The target is a UPF0033 domain-containing protein from Moraxella, or possibly one domain of it, with this sequence: MSHVSPFIAQNQSRPILAKSAAAPMFISLLFGAQIMTHIFDTLTAAEKPTFKDHLTDKLHELNLPSDTVEAFYDARNLPCPMPLLKAKVTLRHVTDNQALYLIATDQNSQKDLVTYCNKNALIAHTWHSHDLTNETPIYHFIIIKPAN

Its site is a short loop and the helix that follows, and facing it is a 63-residue minibinder that starts as: DLVNIDFRKYSIEQLGIIYMEAYAMLKSLEAEGDDSEEGVELKAEIRELMRKTKKKIMKWINQ

In silico complex, binder last:
């Protein structure tokens, strides 16, 4: 994989076509990774890479910037309605067009959160994953607060 | 409106964790001083969760 300096000014000289797409992409990935790391301070060092990868992959799939998510909450092992309550509390401070990333293990929390989001004009993206050492699925939520 | 925990799913230790998480949320909201209708309702939901959870914990301790 070719490595491009993050300080290369976009398209100031030379042929725009051959290289400009690659350089901005590498710069975005580097800065995005740093920003996303700080939201995971409540996770252990062992878990951070796993959930950072889950979030990074989903944001890429959704064509969303890496700085879209400004808050994270770990609601694993909490029953409904705890994940919903924490989402309500946290979303009060998420800025317009930004998102909360939340993880949970209670199956009913997926239904409750999606229902809440639909009723309140919030955009929810959901998926699940499995931990190899724990057969209980983890439910993931990216909840976007649209602009007024 | 109403918090509906299925207490059959959770140990006394887990109920304690739920209570502590709810308490932290409540104190965060109280520190913000949010008196909006949404803020008041949310604090009421959390207080009801804490009440029910504490009641179940105390029942377990007494028997």
């Amino acid at each position: 994989m070719s490595h491009v300096s993050p300080f290369i000014a976009q398209n100031q000289s030379r042929p725009i076509l051959a290289k400009s797409a690659a350089a901005p992409m590498f710069i975005s990935l580097l800065f995005g990774a740093q920003i996303m790391t700080h939201i995971f301070d409540t996770l252990t060092a062992a878990e951070k890479p796993t959930f950072k990868d889950h979030l990074t992959d989903k944001l890429h799939e959704l064509n969303l910037p890496s700085d879209t998510v400004e808050a994270f909450y770990d609601a694993r092992n909490l029953p409904c309605p705890m994940p919903l309550l924490k989402a309500k509390v946290t979303l009060r401070h998420v800025t317009d067009n930004q998102a909360l990333y939340l993880i949970a293990t209670d199956q009913n929390s997926q239904k409750d959160l999606v229902t809440y989001c639909n009723k309140n004009a919030l955009i929810a993206h959901t998926w699940h994953s499995h931990d190899l050492t724990n057969e209980t699925p983890i439910y993931h939520f990216i909840i976007i607060k649209p602009a007024n | 409106d109403l918090v509906n925990i299925d207490f059959r799913k959770y140990s006394i230790e887990q109920l304690g964790i739920i209570y502590m998480e709810a308490y932290a949320m409540l104190k965060s909201l109280e520190a913000e001083g949010d008196d909006s209708e949404e803020g008041v309702e949310l604090k009421a939901e959390i207080r009801e969760l804490m009440r029910k959870t504490k009641k179940k914990i105390m029942k377990w301790i007494n028997q």

The target's loop runs from Leu78 to Pro81. Its helix presents a hydrophobic patch of Met82, Leu84, Leu85 and Val89, bordered by Lys86, Lys88, Arg92 and His93. The binder covers the nonpolar surface with two helices, using Ile18, Met25, Leu29, Leu42 and Ile46, while its Asp34, Glu38 and Glu45 form salt bridges along the border. All structures and binding outcomes here are a model's predictions, with nothing measured.

The first candidate carries the binder swap E21T and comes out level with the start in silico. Glu21, in the first helix, hydrogen-bonds to the target's Tyr73 and rests against Leu78 and Met82. Threonine keeps only the Met82 contact, so the others appear dispensable here. The start remains the current lead.

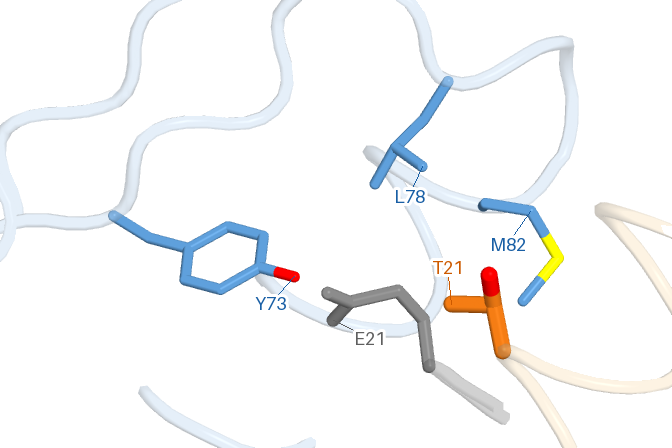
E21T beside target Tyr73, Leu78 and Met82, with the old side chain gray, the new one orange and target residues blue. Throughout, dashed lines are the polar contacts of just the one model drawn; the text goes by what most predictions agree on, which may be fewer bonds.

G39T brings a large predicted gain and becomes the current lead. Gly39, in the binder's second helix, only grazes the target's Arg92, whereas threonine hydrogen-bonds to it. That bond plausibly helps hold the flexible arginine, although contacts also shift elsewhere: binder Ile17 and Leu49 pick up target Pro79 and Pro81 respectively, and binder Tyr10 moves from Pro79 to Cys80.

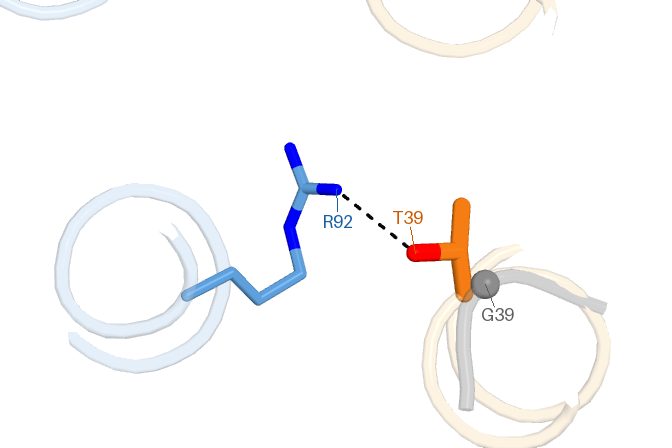
G39T with target Arg92, the old binder laid onto the new pose.

With I17V, the modelled interface deteriorates. Ile17, in the binder's first helix, lies against the target's Pro79, while valine merely brushes that ring and Leu78. Being one carbon smaller, it probably lacks the reach to cover the loop.

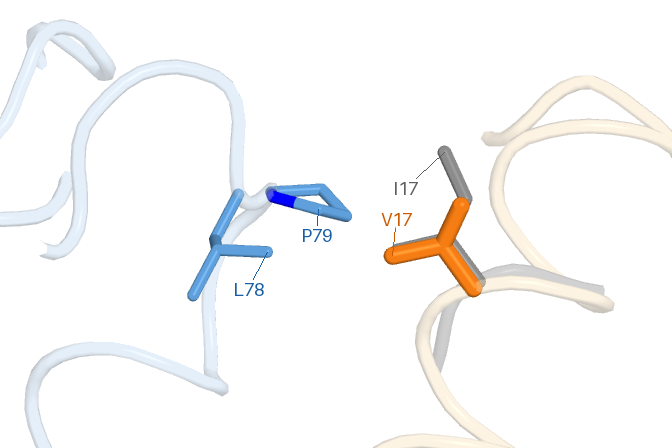
I17V with target Leu78 and Pro79.

A22V underperforms badly in silico. The binder's Ala22 sits in the first helix, just touching the target's Met82, and with valine the model finds no reliable placement for the binder. A branched side chain may be too bulky for this space.

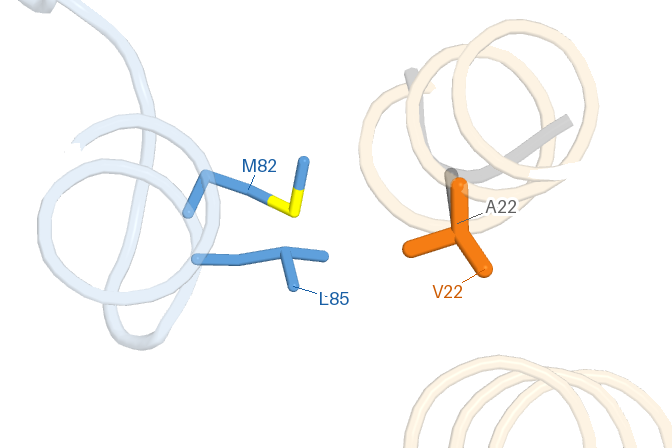
A22V with target Met82 and Leu85.

The L29A candidate is far less likely to bind, by the model. Leu29, in the first helix, covers the target's Val89. Alanine gives that up for a glancing contact with Arg92, and the binder's Asp34 loses its salt bridge to that arginine. Binder Leu42 now meets Arg92, but apparently cannot compensate.

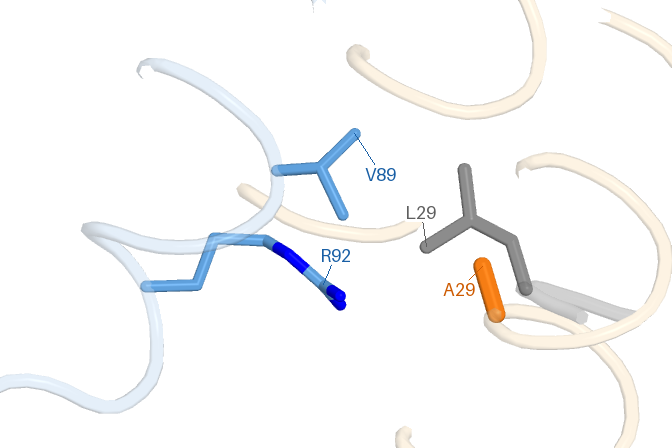
L29A with target Val89 and Arg92.

A24G leaves the prediction essentially unchanged and is not kept. Neither alanine nor glycine makes lasting contact with the target from this spot on the first helix, which probably explains the tolerance.

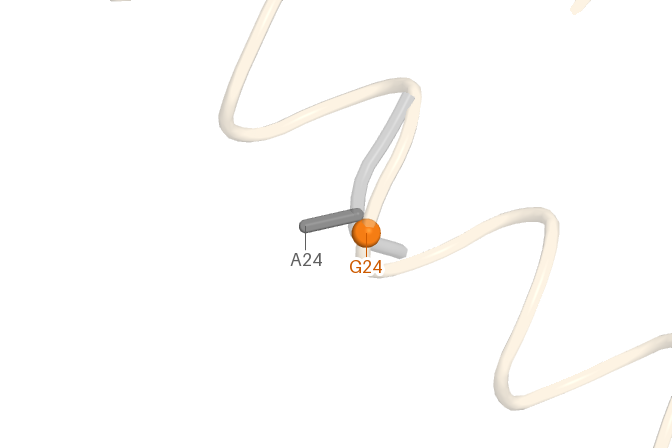
A24G, with no target residue near enough to draw.

For I18V, the result is a predicted loss. Valine in the first helix still meets the target's Pro79 and Met82, as isoleucine does, but binder Ile17 leaves Pro79 and binder Glu21 leaves Leu78. Although the binder's Tyr10 returns to Pro79, the smaller side chain seems to loosen the surrounding fit.

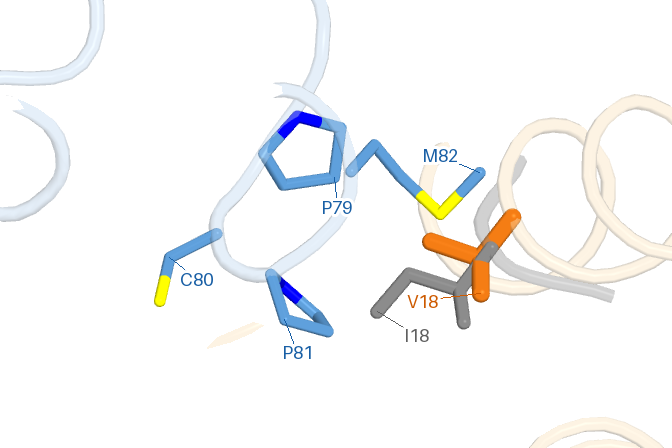
I18V with target Pro79, Cys80, Pro81 and Met82.

E38D underperforms the current lead in silico. Glu38, in the binder's second helix, lies along the target's Arg92, while aspartate holds no steady contact. Since the charge is the same, length is the likely issue.

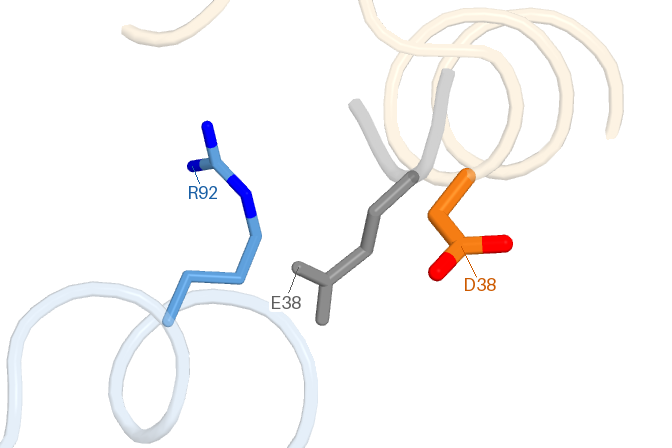
E38D with target Arg92.

Under E32Q, the modelled interface deteriorates sharply. Glu32, in the binder's first helix, forms a salt bridge with the target's Arg92 and a hydrogen bond with His93. Glutamine keeps neither, and the binder docks differently. The two side chains are nearly the same size, which points to the negative charge as what matters.

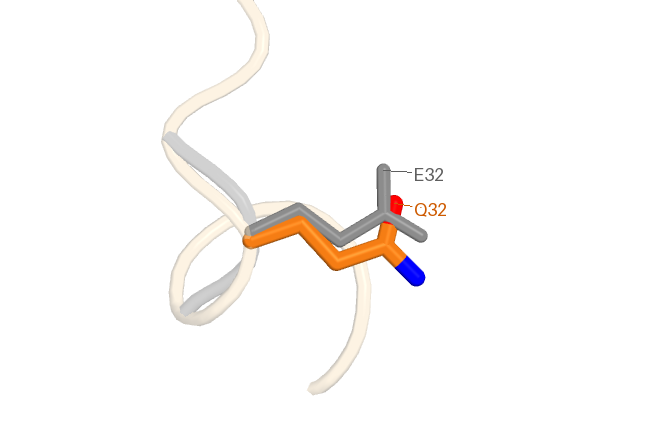
E32Q, the old binder laid onto the new pose, with no target residue near enough to draw.

D1S makes binding less likely, by the model. The binder's N-terminal aspartate skims the target's Lys88, and serine has no lasting contact. A loose electrostatic attraction may be lost, but so faint a contact explains the result poorly.

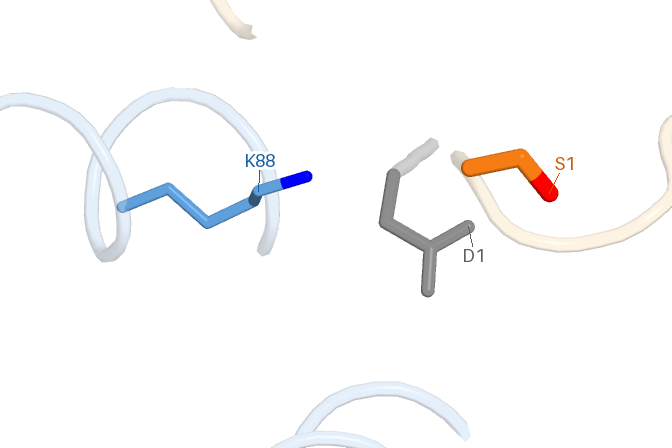
D1S with target Lys88.

A large predicted loss follows E32Y. The binder's links from Glu32 to target Arg92 and His93 disappear, tyrosine finds no stable partner, and the pose changes. An amide and an aromatic ring thus fare alike, strengthening the case for an acid here.

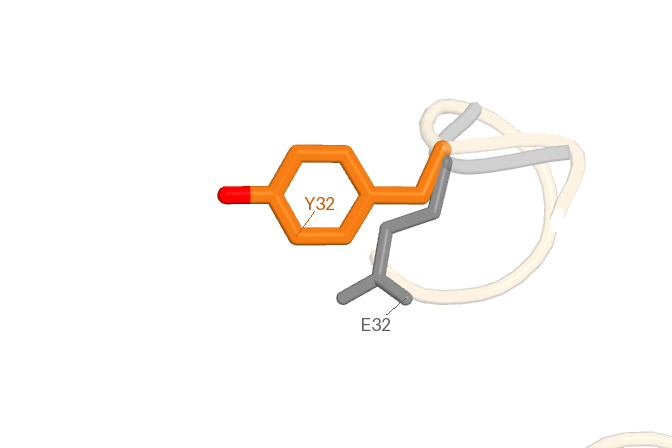
E32Y, the old binder laid onto the new pose, with no target residue in drawing range.

L42F underperforms by a wide margin in silico. Leu42, in the binder's second helix, nestles against the target's Lys88 and Val89. With phenylalanine the model cannot settle on a trustworthy complex, suggesting that the rigid ring fits poorly despite being hydrophobic.

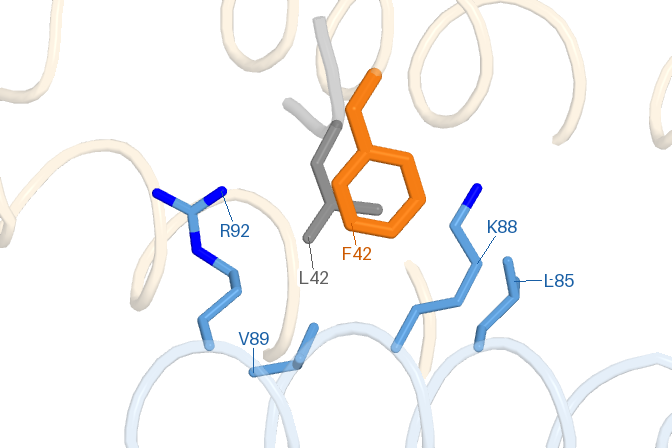
L42F with target Leu85, Lys88, Val89 and Arg92.

With Y10S, the modelled interface improves, and the swap joins G39T in the current lead. Tyr10, in a binder loop, leans on the target's Cys80 and hydrogen-bonds to its backbone, whereas serine makes no persistent contact. The contacts do not explain this gain.

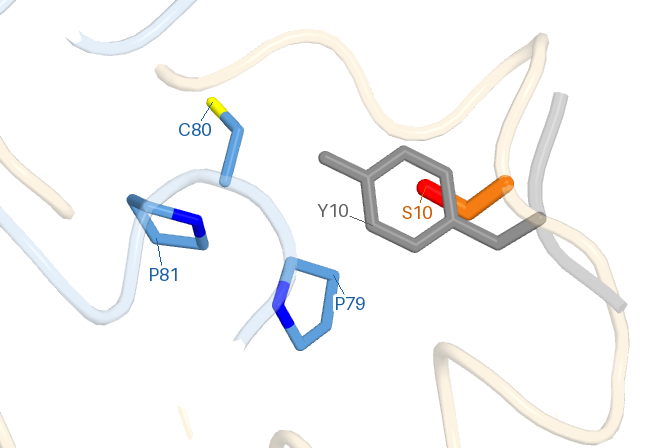
Y10S with target Pro79, Cys80 and Pro81.

I17Y produces a large predicted loss. Tyrosine keeps isoleucine's contact with the target's Pro79 and adds Leu78, but binder Glu21, Leu29 and Glu38 come away from target Leu78, Val89 and Arg92 respectively. The ring may win local contact by nudging the rest of the binder out of place. Taken with valine, this suggests a narrow size preference.

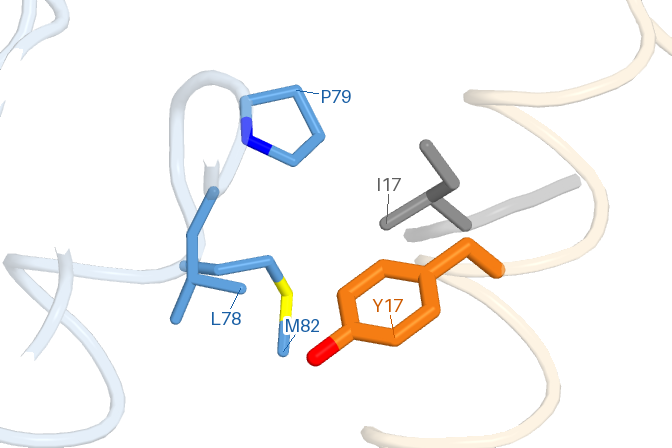
I17Y with target Leu78, Pro79 and Met82.

The I5L candidate is about as likely to bind as the current lead, by the model, and is not carried forward. Either isomer reaches the target's Pro81 from the binder's N-terminal loop, so the exact branching seems unimportant.

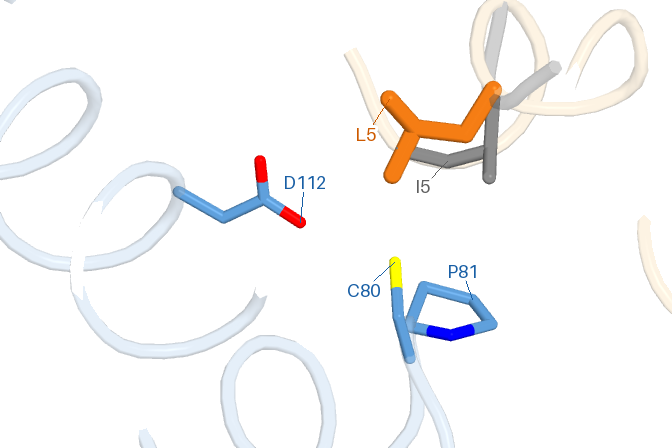
I5L with target Cys80, Pro81 and Asp112.

M25Q yields no clear predicted change, and the current lead stands. Met25, in the binder's first helix, spans the target's Leu85, Lys86 and Val89, while glutamine has no steady contact and the binder sits differently. The contacts do not account for the tie, and the altered pose makes it weak evidence that this patch accepts a polar residue.

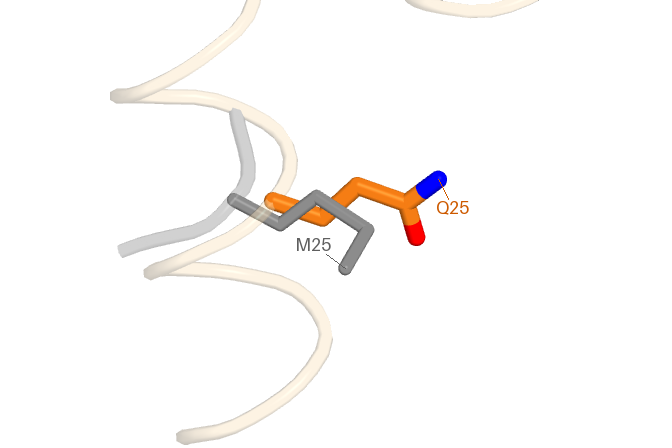
M25Q, the old binder laid onto the new pose, with no target residue close enough to show.

L42F, now on the background containing Y10S, underperforms in silico. The binder adopts another pose, in which phenylalanine makes nothing to replace leucine's contacts with target Lys88 and Val89. Both backgrounds therefore suggest that the ring is a poor fit.

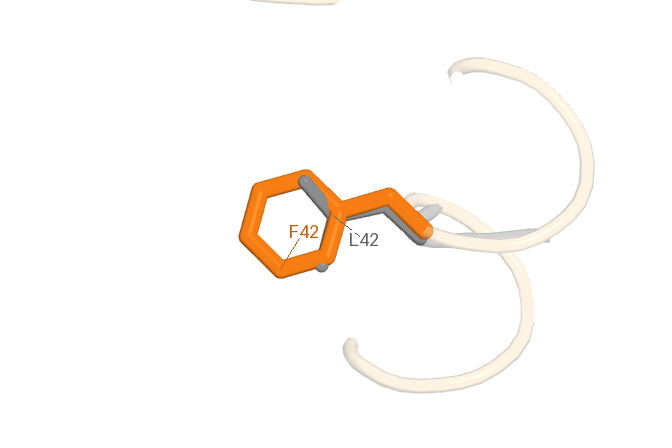
L42F, the old binder laid onto the new pose, with no target residue near enough to draw.

A22S is neutral in silico and is not adopted. Like the binder's Ala22, serine lightly touches the target's Met82, and it also grazes Leu85. Set beside valine, this implies that small size matters more than polarity here.

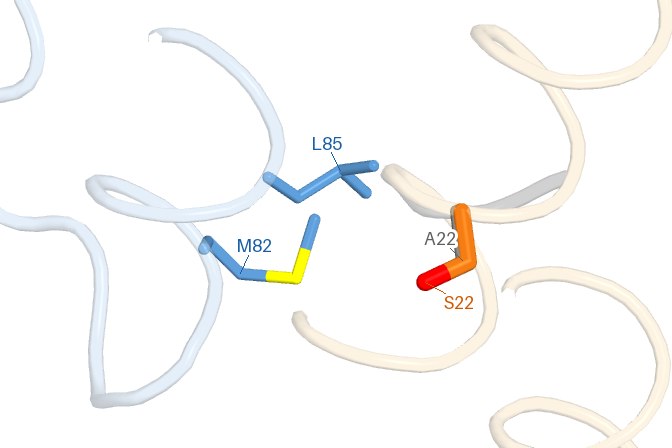
A22S with target Met82 and Leu85.

The best design overall is Y10S+G39T, a large predicted gain over the start, with a confidently modelled interface: DLVNIDFRKSSIEQLGIIYMEAYAMLKSLEAEGDDSEETVELKAEIRELMRKTKKKIMKWINQ

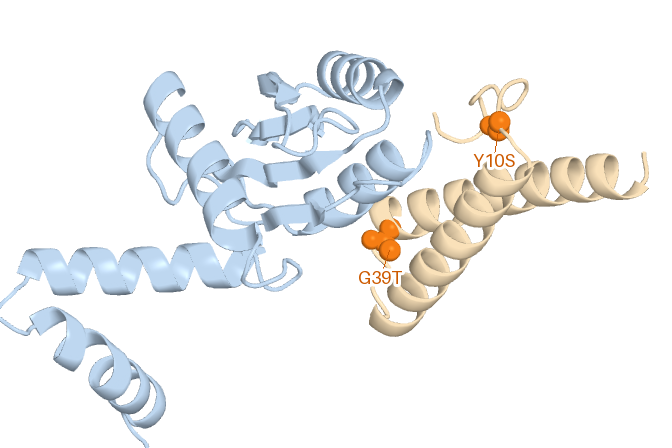
The whole final complex, target pale blue and binder pale orange, with the Y10S+G39T side chains as orange spheres.

The predictions favor a closely fitted aliphatic center with an acidic rim. Over the target's Pro79 and Met82, they prefer isoleucine to valine at binder positions 17 and 18, while Leu2, Leu49 and either isoleucine or leucine at position 5 surround target Pro81. Binder Leu29 and Leu42 cover target Val89, and binder Met25 and Ile46 cover Leu85, though the need for methionine is unresolved. Binder position 22 does best small, as alanine or serine.

At the rim, the target's Arg92 is the focus. The model favors glutamate at binder positions 32 and 38 and a hydrogen-bonding threonine at 39, with Asp34 adding a salt bridge. Binder Glu45 and Glu21 pair with target Lys88 and Lys86, and for unclear reasons serine is preferred to tyrosine at binder position 10 and aspartate to serine at position 1. In the binder, the predictions argue against aromatic rings at 17 or 42, valine at 22, shortened side chains at 17, 18, 29 or 38, and removing the charge at 32.